# Designing a minibinder against Immunity protein 22

Target, Immunity protein 22: MLLTDVSKRMVAIWLGTCDRDSEAELQYMNKTGKRKSQLSKDLNSPIDLDLFLWQTTDNDEILPVEQLVKQLHCDYDVDEIVRVAKEKGVLAGNRMFSYHFSEFTENEPNKSYCGLTFIGNFKMF

Starting binder, 69 residues: SMSLEDVLRASFRIYKEYLKGKSPEEKKRFMQELADLLNDNGLDFEPDDGKSSQEQFREVLEIVLEAMQ

This is the structural model for those sequences.
Amino acid sequence: MLLTDVSKRMVAIWLGTCDRDSEAELQYMNKTGKRKSQLSKDLNSPIDLDLFLWQTTDNDEILPVEQLVKQLHCDYDVDEIVRVAKEKGVLAGNRMFSYHFSEFTENEPNKSYCGLTFIGNFKMF
Amino acid sequence: SMSLEDVLRASFRIYKEYLKGKSPEEKKRFMQELADLLNDNGLDFEPDDGKSSQEQFREVLEIVLEAMQ
């Protein structure tokens, strides 16, 4: 469940390697007609597109997590994100998505989000 | 006039379009759009081609959030 509060300056981060092709990835994030996206279902929340960034590496290149976060970050504490990612077994990937000014509470450990893992909630700056 | 929260959200919308930009000209236009947004709302920001997009967007967010305090 997502809790959005602009005053807290928190960001929720997911990292990993996309587990599907480009068309299916787009379908994961987008509504299909009148139905909620699978992303919205997986987060158990509506998606505020103003605060959500879905970022990819050039040519879907798999990078070590240090390089992945460094290349794709948007004003986060890179070292802390990398440390927690490694603790969760995420050592490399080609995707990061971030939900700004929000905290996410996961209710299923080891859940996959289009191949990504929820890393945690971090202070933005 | 816009509230500072509305400025913040608009900044994210513009930056997302910047990230989708297909050409240097489009990217330059979106960065100027961020500057115009802030300046029109009484905040000082000027694009700097010598800085990364991430650094400049961080500066935009810092300016807006500091003003909200």

The target site combines hydrophobic side chains, including V6, L51, L53, F101 and F125, with the acidic loop residues D48, D50 and D75. The starting binder lays helix 1 across target V6, D48, D50, L53, H100 and F101, while helix 3 meets target R9, D75, F101 and F125. Both chains have an R9. All structures and binding outcomes here are computed predictions, not laboratory measurements.

1. Q: Assess whether E to I at position 62 damages binding to the target.

A: It doesn't; predicted binding improves. Binder E62, on helix 3, rests against target F125, and I62 keeps that contact. A hydrophobic side chain probably suits the aromatic ring better than a charged one does. The swap is carried forward.

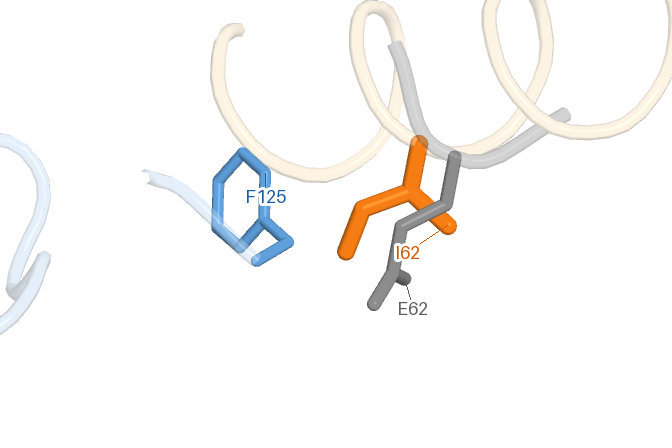
E to I at binder position 62 beside target F125, with the old side chain gray, the new one orange and the target residue blue. In every panel, a dashed line is a polar contact in that particular model; the text follows the consensus of the predictions, so the two can differ.

2. Q: Before R to Q at position 9 and F to A at position 12 go on the order sheet, does the pair hurt binding?

A: Yes, predicted binding suffers greatly. On helix 1, binder R9 forms salt bridges with target D48 and D50, while binder F12 nestles against target L51, L53, H100 and F101. The variant cannot be placed reliably on the target. Losing both a charge and a large ring is a plausible cause, though their effects cannot be separated.

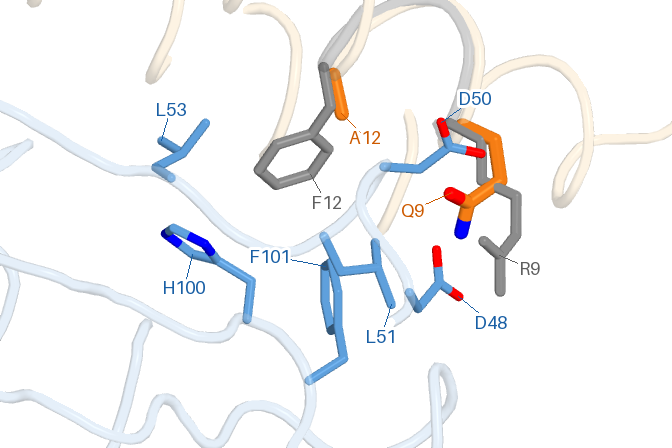
R to Q at position 9 and F to A at position 12, overlaid on the earlier pose near target D48, D50, L51, L53, H100 and F101.

3. Q: Quick question: does R to M at position 13 make the binder bind better?

A: No, it is predicted to bind worse. Binder R13, on helix 1, makes a salt bridge with target D50. Methionine still reaches D50 but has no charge to pair with it, which likely explains the decline.

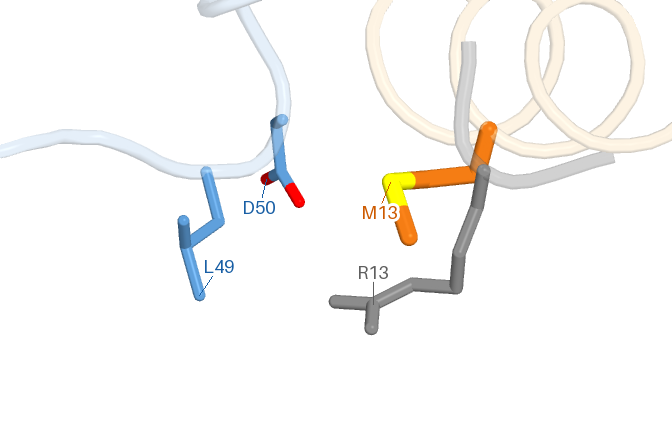
R to M at position 13, with target L49 and D50.

4. Q: Could R to H at position 13 give the binder a tighter hold?

A: No, the modelled hold is looser. The salt bridge to target D50 disappears, and binder H13 finds no lasting contact in its place. Histidine, shorter and mostly neutral, seems a poor substitute for arginine here.

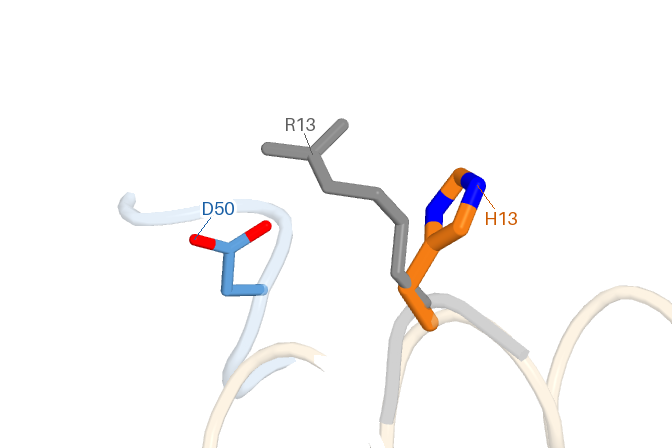
R to H at position 13, with target D50.

5. Q: Would dropping R to N at position 13 from the panel mean missing a better binder?

A: No, predicted binding declines. Binder N13 offers target D50 a hydrogen bond in place of the salt bridge. Together with the methionine and histidine results, this suggests that arginine's charge and reach matter more than contact alone.

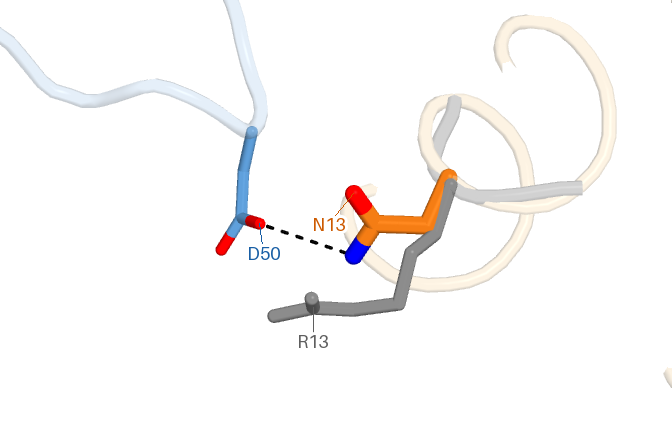
R to N at position 13, with target D50.

6. Q: Do E to A at position 5 and Y to F at position 15 bring stronger binding than the best design so far?

A: No, computed binding weakens. On helix 1, binder E5 only grazes target V6, and A5 has no stable contact. Binder Y15 brushes target L53, whereas F15 lies against target H73. Binder L8 and L19 also gain contacts with target V6 and L53, respectively. These changes do not explain the decline, and neither swap can be singled out.

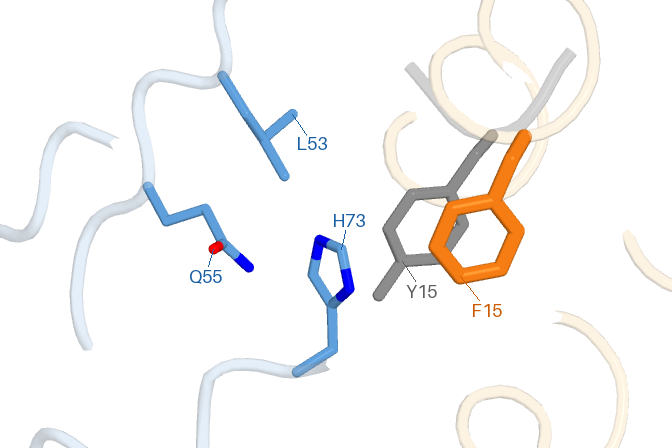
Y to F at position 15, with target L53, Q55 and H73.

7. Q: Assess whether F to Y at position 57 damages binding.

A: It does; predicted binding suffers. Binder F57, on helix 3, skims target C74, and Y57 makes only glancing contact with target H73 and C74. Elsewhere, binder F12 loses contact with target F101. The added hydroxyl may shift the fit without finding a useful partner.

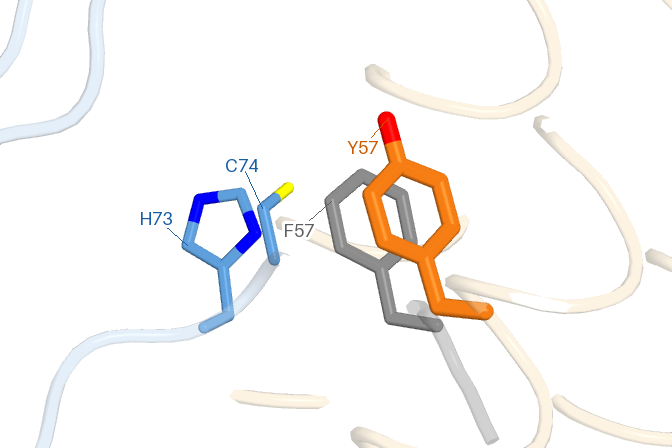
F to Y at position 57, with target H73 and C74.

8. Q: Before E to M at position 5 and F to Y at position 12 go on the order sheet, does the pair hurt binding?

A: No, it is predicted to help. Binder M5 settles against target V6, which E5 hardly reaches. Binder Y12 keeps the ring's contacts with target L51, H100 and F101 but not L53, and binder R9 loses its salt bridge to target D50. Better hydrophobic packing at V6 may outweigh those losses, though neither swap is tested alone. Both are carried forward.

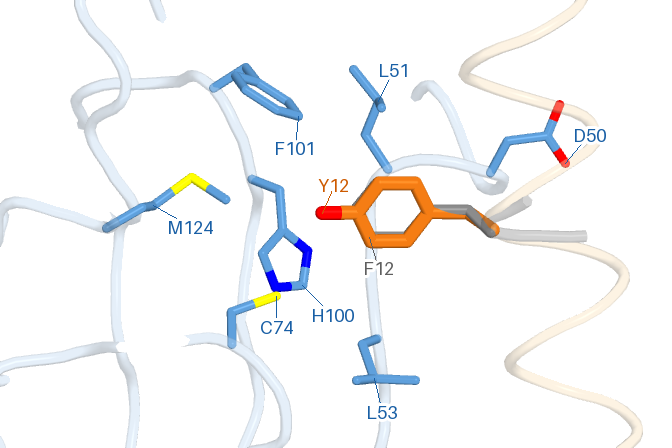
F to Y at position 12, with target residues including L51, L53, H100 and F101.

9. Q: Quick question: does R to E at position 9 make the binder bind better?

A: No, it is predicted to bind far worse. Binder R9 lies against target D48 and D50, forming a salt bridge with D48. With E9, no dependable binding arrangement emerges. Repulsion between glutamate and the acidic loop is a likely reason.

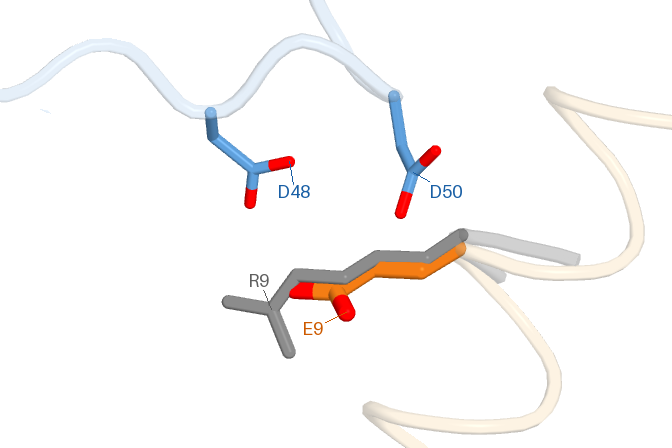
R to E at position 9, overlaid on the earlier pose near target D48 and D50.

10. Q: Could L to M at position 61 and I to L at position 62 give a tighter hold?

A: No, the modelled hold is much looser. Both helix 3 positions touch target F125 before and after, and binder M61 also reaches target F101. The contacts do not account for so large a loss. Side-chain shape may matter at either position, since both stay hydrophobic.

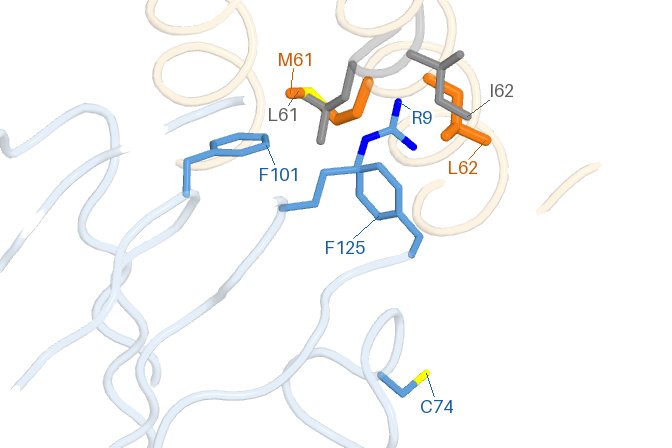
L to M at position 61 and I to L at position 62, with target R9, C74, F101 and F125.

11. Q: With M5 and Y12 now in the binder, would dropping R to N at position 13 mean missing a better design?

A: No, predicted binding declines sharply. Binder R13 both leans on target D50 and pairs with its charge, while N13 again offers only a hydrogen bond. The penalty may exceed that of round 5 because the best design so far already lacks the salt bridge from binder R9 to D50.

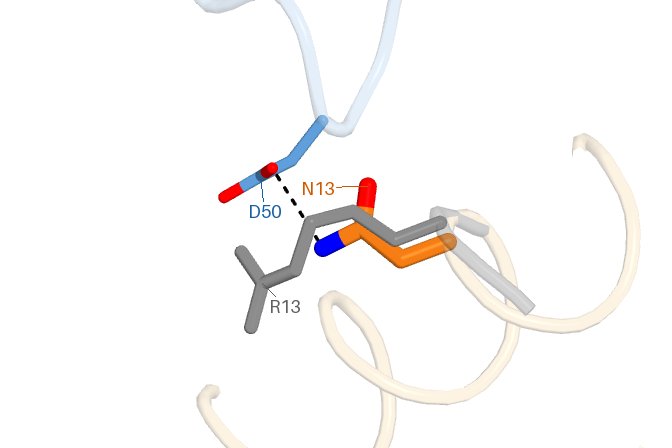
R to N at position 13, beside target D50.

12. Q: Does Y to M at position 12 bring stronger binding than the best design so far?

A: No, computed binding weakens. Binder M12 retains target L51 and H100 but loses F101. Binder R9 regains its salt bridge to target D50 and binder L61 picks up target F101, yet these gains do not compensate. An aromatic ring probably fills this patch better than a flexible chain.

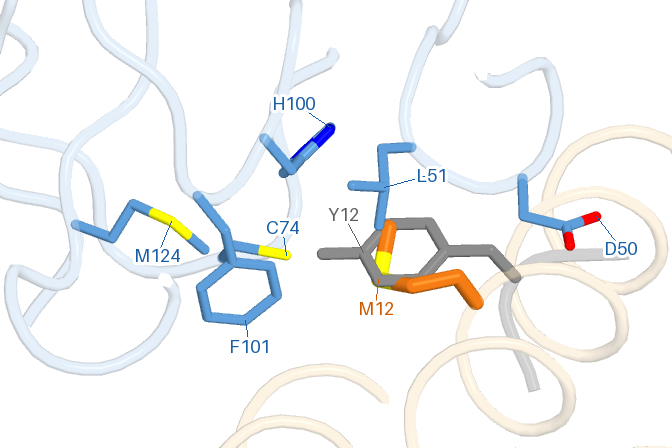
Y to M at position 12, with target residues including L51, H100 and F101.

13. Q: Assess whether Y to M at position 15, together with L to F at position 61, damages binding.

A: It does; predicted binding suffers badly. Beforehand, binder Y15 sits against target H73 and binder L61 against target F125. The variant's placement is too uncertain to assign contacts. Crowding by the new ring at 61, loss of the ring at 15, or both could be responsible.

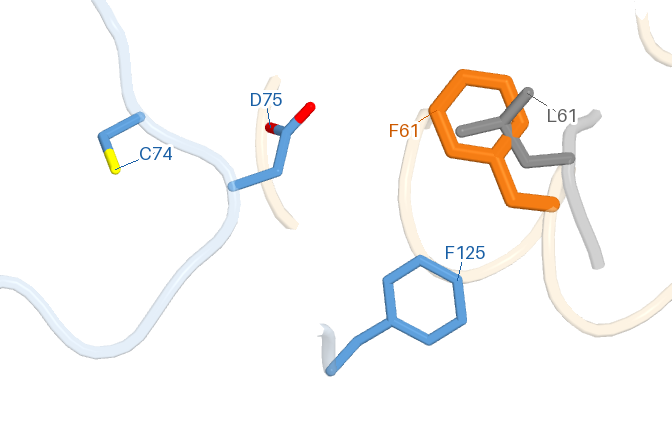
L to F at position 61, with target C74, D75 and F125.

14. Q: Before L to V at position 65 goes on the order sheet, does it hurt binding?

A: No, it is predicted to help. On helix 3, binder L65 touches target R9, F101 and F125. V65 keeps both aromatic partners and exchanges target R9 for V6, while binder M5 gains target L51. The smaller side chain may seat the hydrophobic surfaces more snugly. The swap is carried forward.

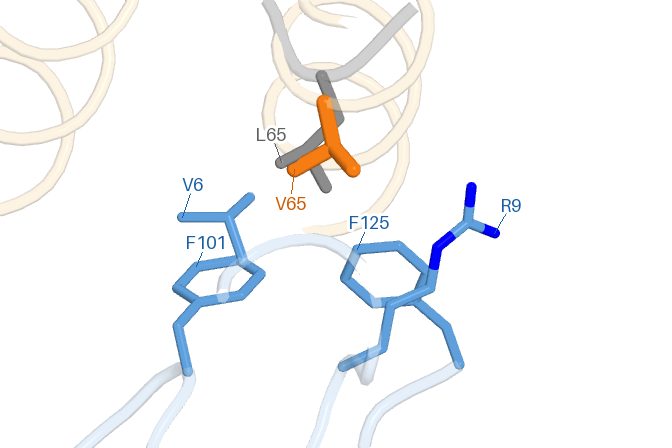
L to V at position 65, with target V6, R9, F101 and F125.

15. Q: Quick question: do F to W at position 45 and Q to E at position 54 make the binder bind better?

A: No, predicted binding stays about the same. Binder position 45, in a loop, has no consistent target contact with either ring. On helix 3, binder Q54 hydrogen-bonds to the backbone of target H73; E54 also bonds to H73, and both lie against target H73 and D75. Binder R58 gains packing against D75, while binder M5 loses target L51. These changes may offset each other, and neither swap is kept.

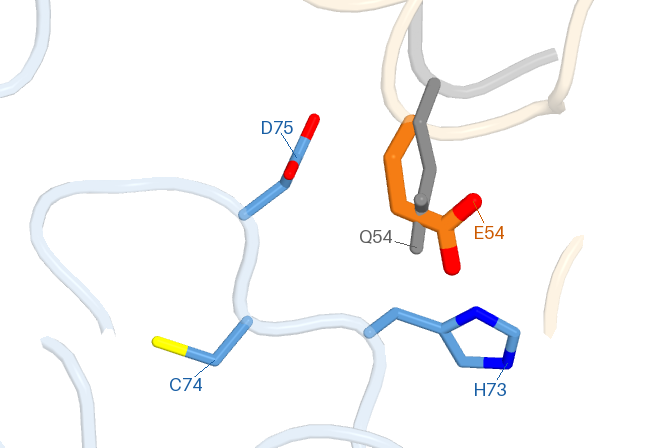
Q to E at position 54, with target H73, C74 and D75.

16. Q: Could R to A at position 29 give the binder a tighter hold?

A: No, the modelled hold stays similar. Neither side chain at this helix 2 position engages the target steadily, which probably explains the indifference. The swap is not kept.

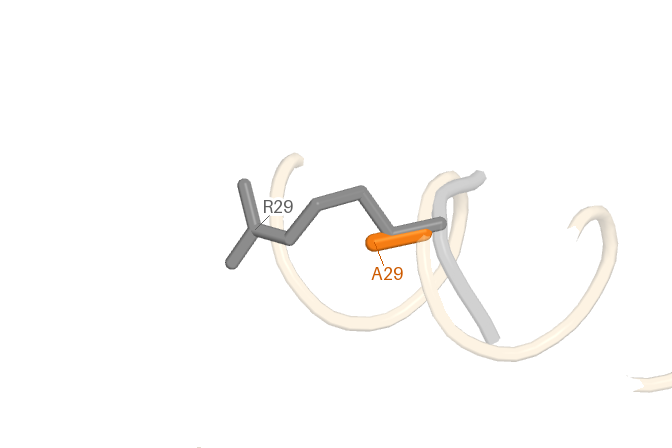
R to A at position 29, with no target residue near enough to draw.

The overall best design comes from round 14 and is predicted to bind far better than the start, with a confidently modelled interface. It carries E to M at position 5, F to Y at position 12, E to I at position 62 and L to V at position 65.

Final binder: SMSLMDVLRASYRIYKEYLKGKSPEEKKRFMQELADLLNDNGLDFEPDDGKSSQEQFREVLIIVVEAMQ

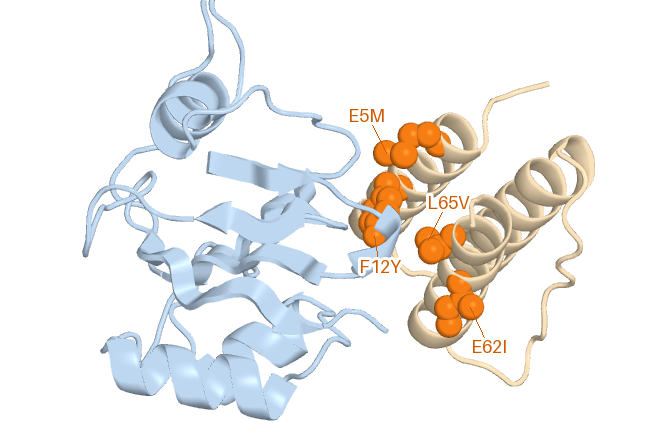
The whole final complex, with the target pale blue, the binder pale orange and side chains that differ from the start as orange spheres.

On binder helix 1, the predictions favor arginines at 9 and 13, facing target D48 and D50, and an aromatic ring at 12 against target L51, H100 and F101. M5, favored together with Y12, joins binder L8 in covering target V6. Binder K16 hydrogen-bonds to the backbone of target L49 and F52, though no round tests it.

On helix 3, they favor aliphatic side chains of particular shapes around target F125: L61, I62 and the compact V65. Binder Q54 and the untested R58 supply polar contacts at target H73 and D75.

The predictions argue against reversing the charge at binder position 9, removing it at 13, losing the ring at 12 or adding a hydroxyl at 57. They also disfavor the tested pairs involving positions 15 and 61, although the responsible swap in each pair remains unresolved.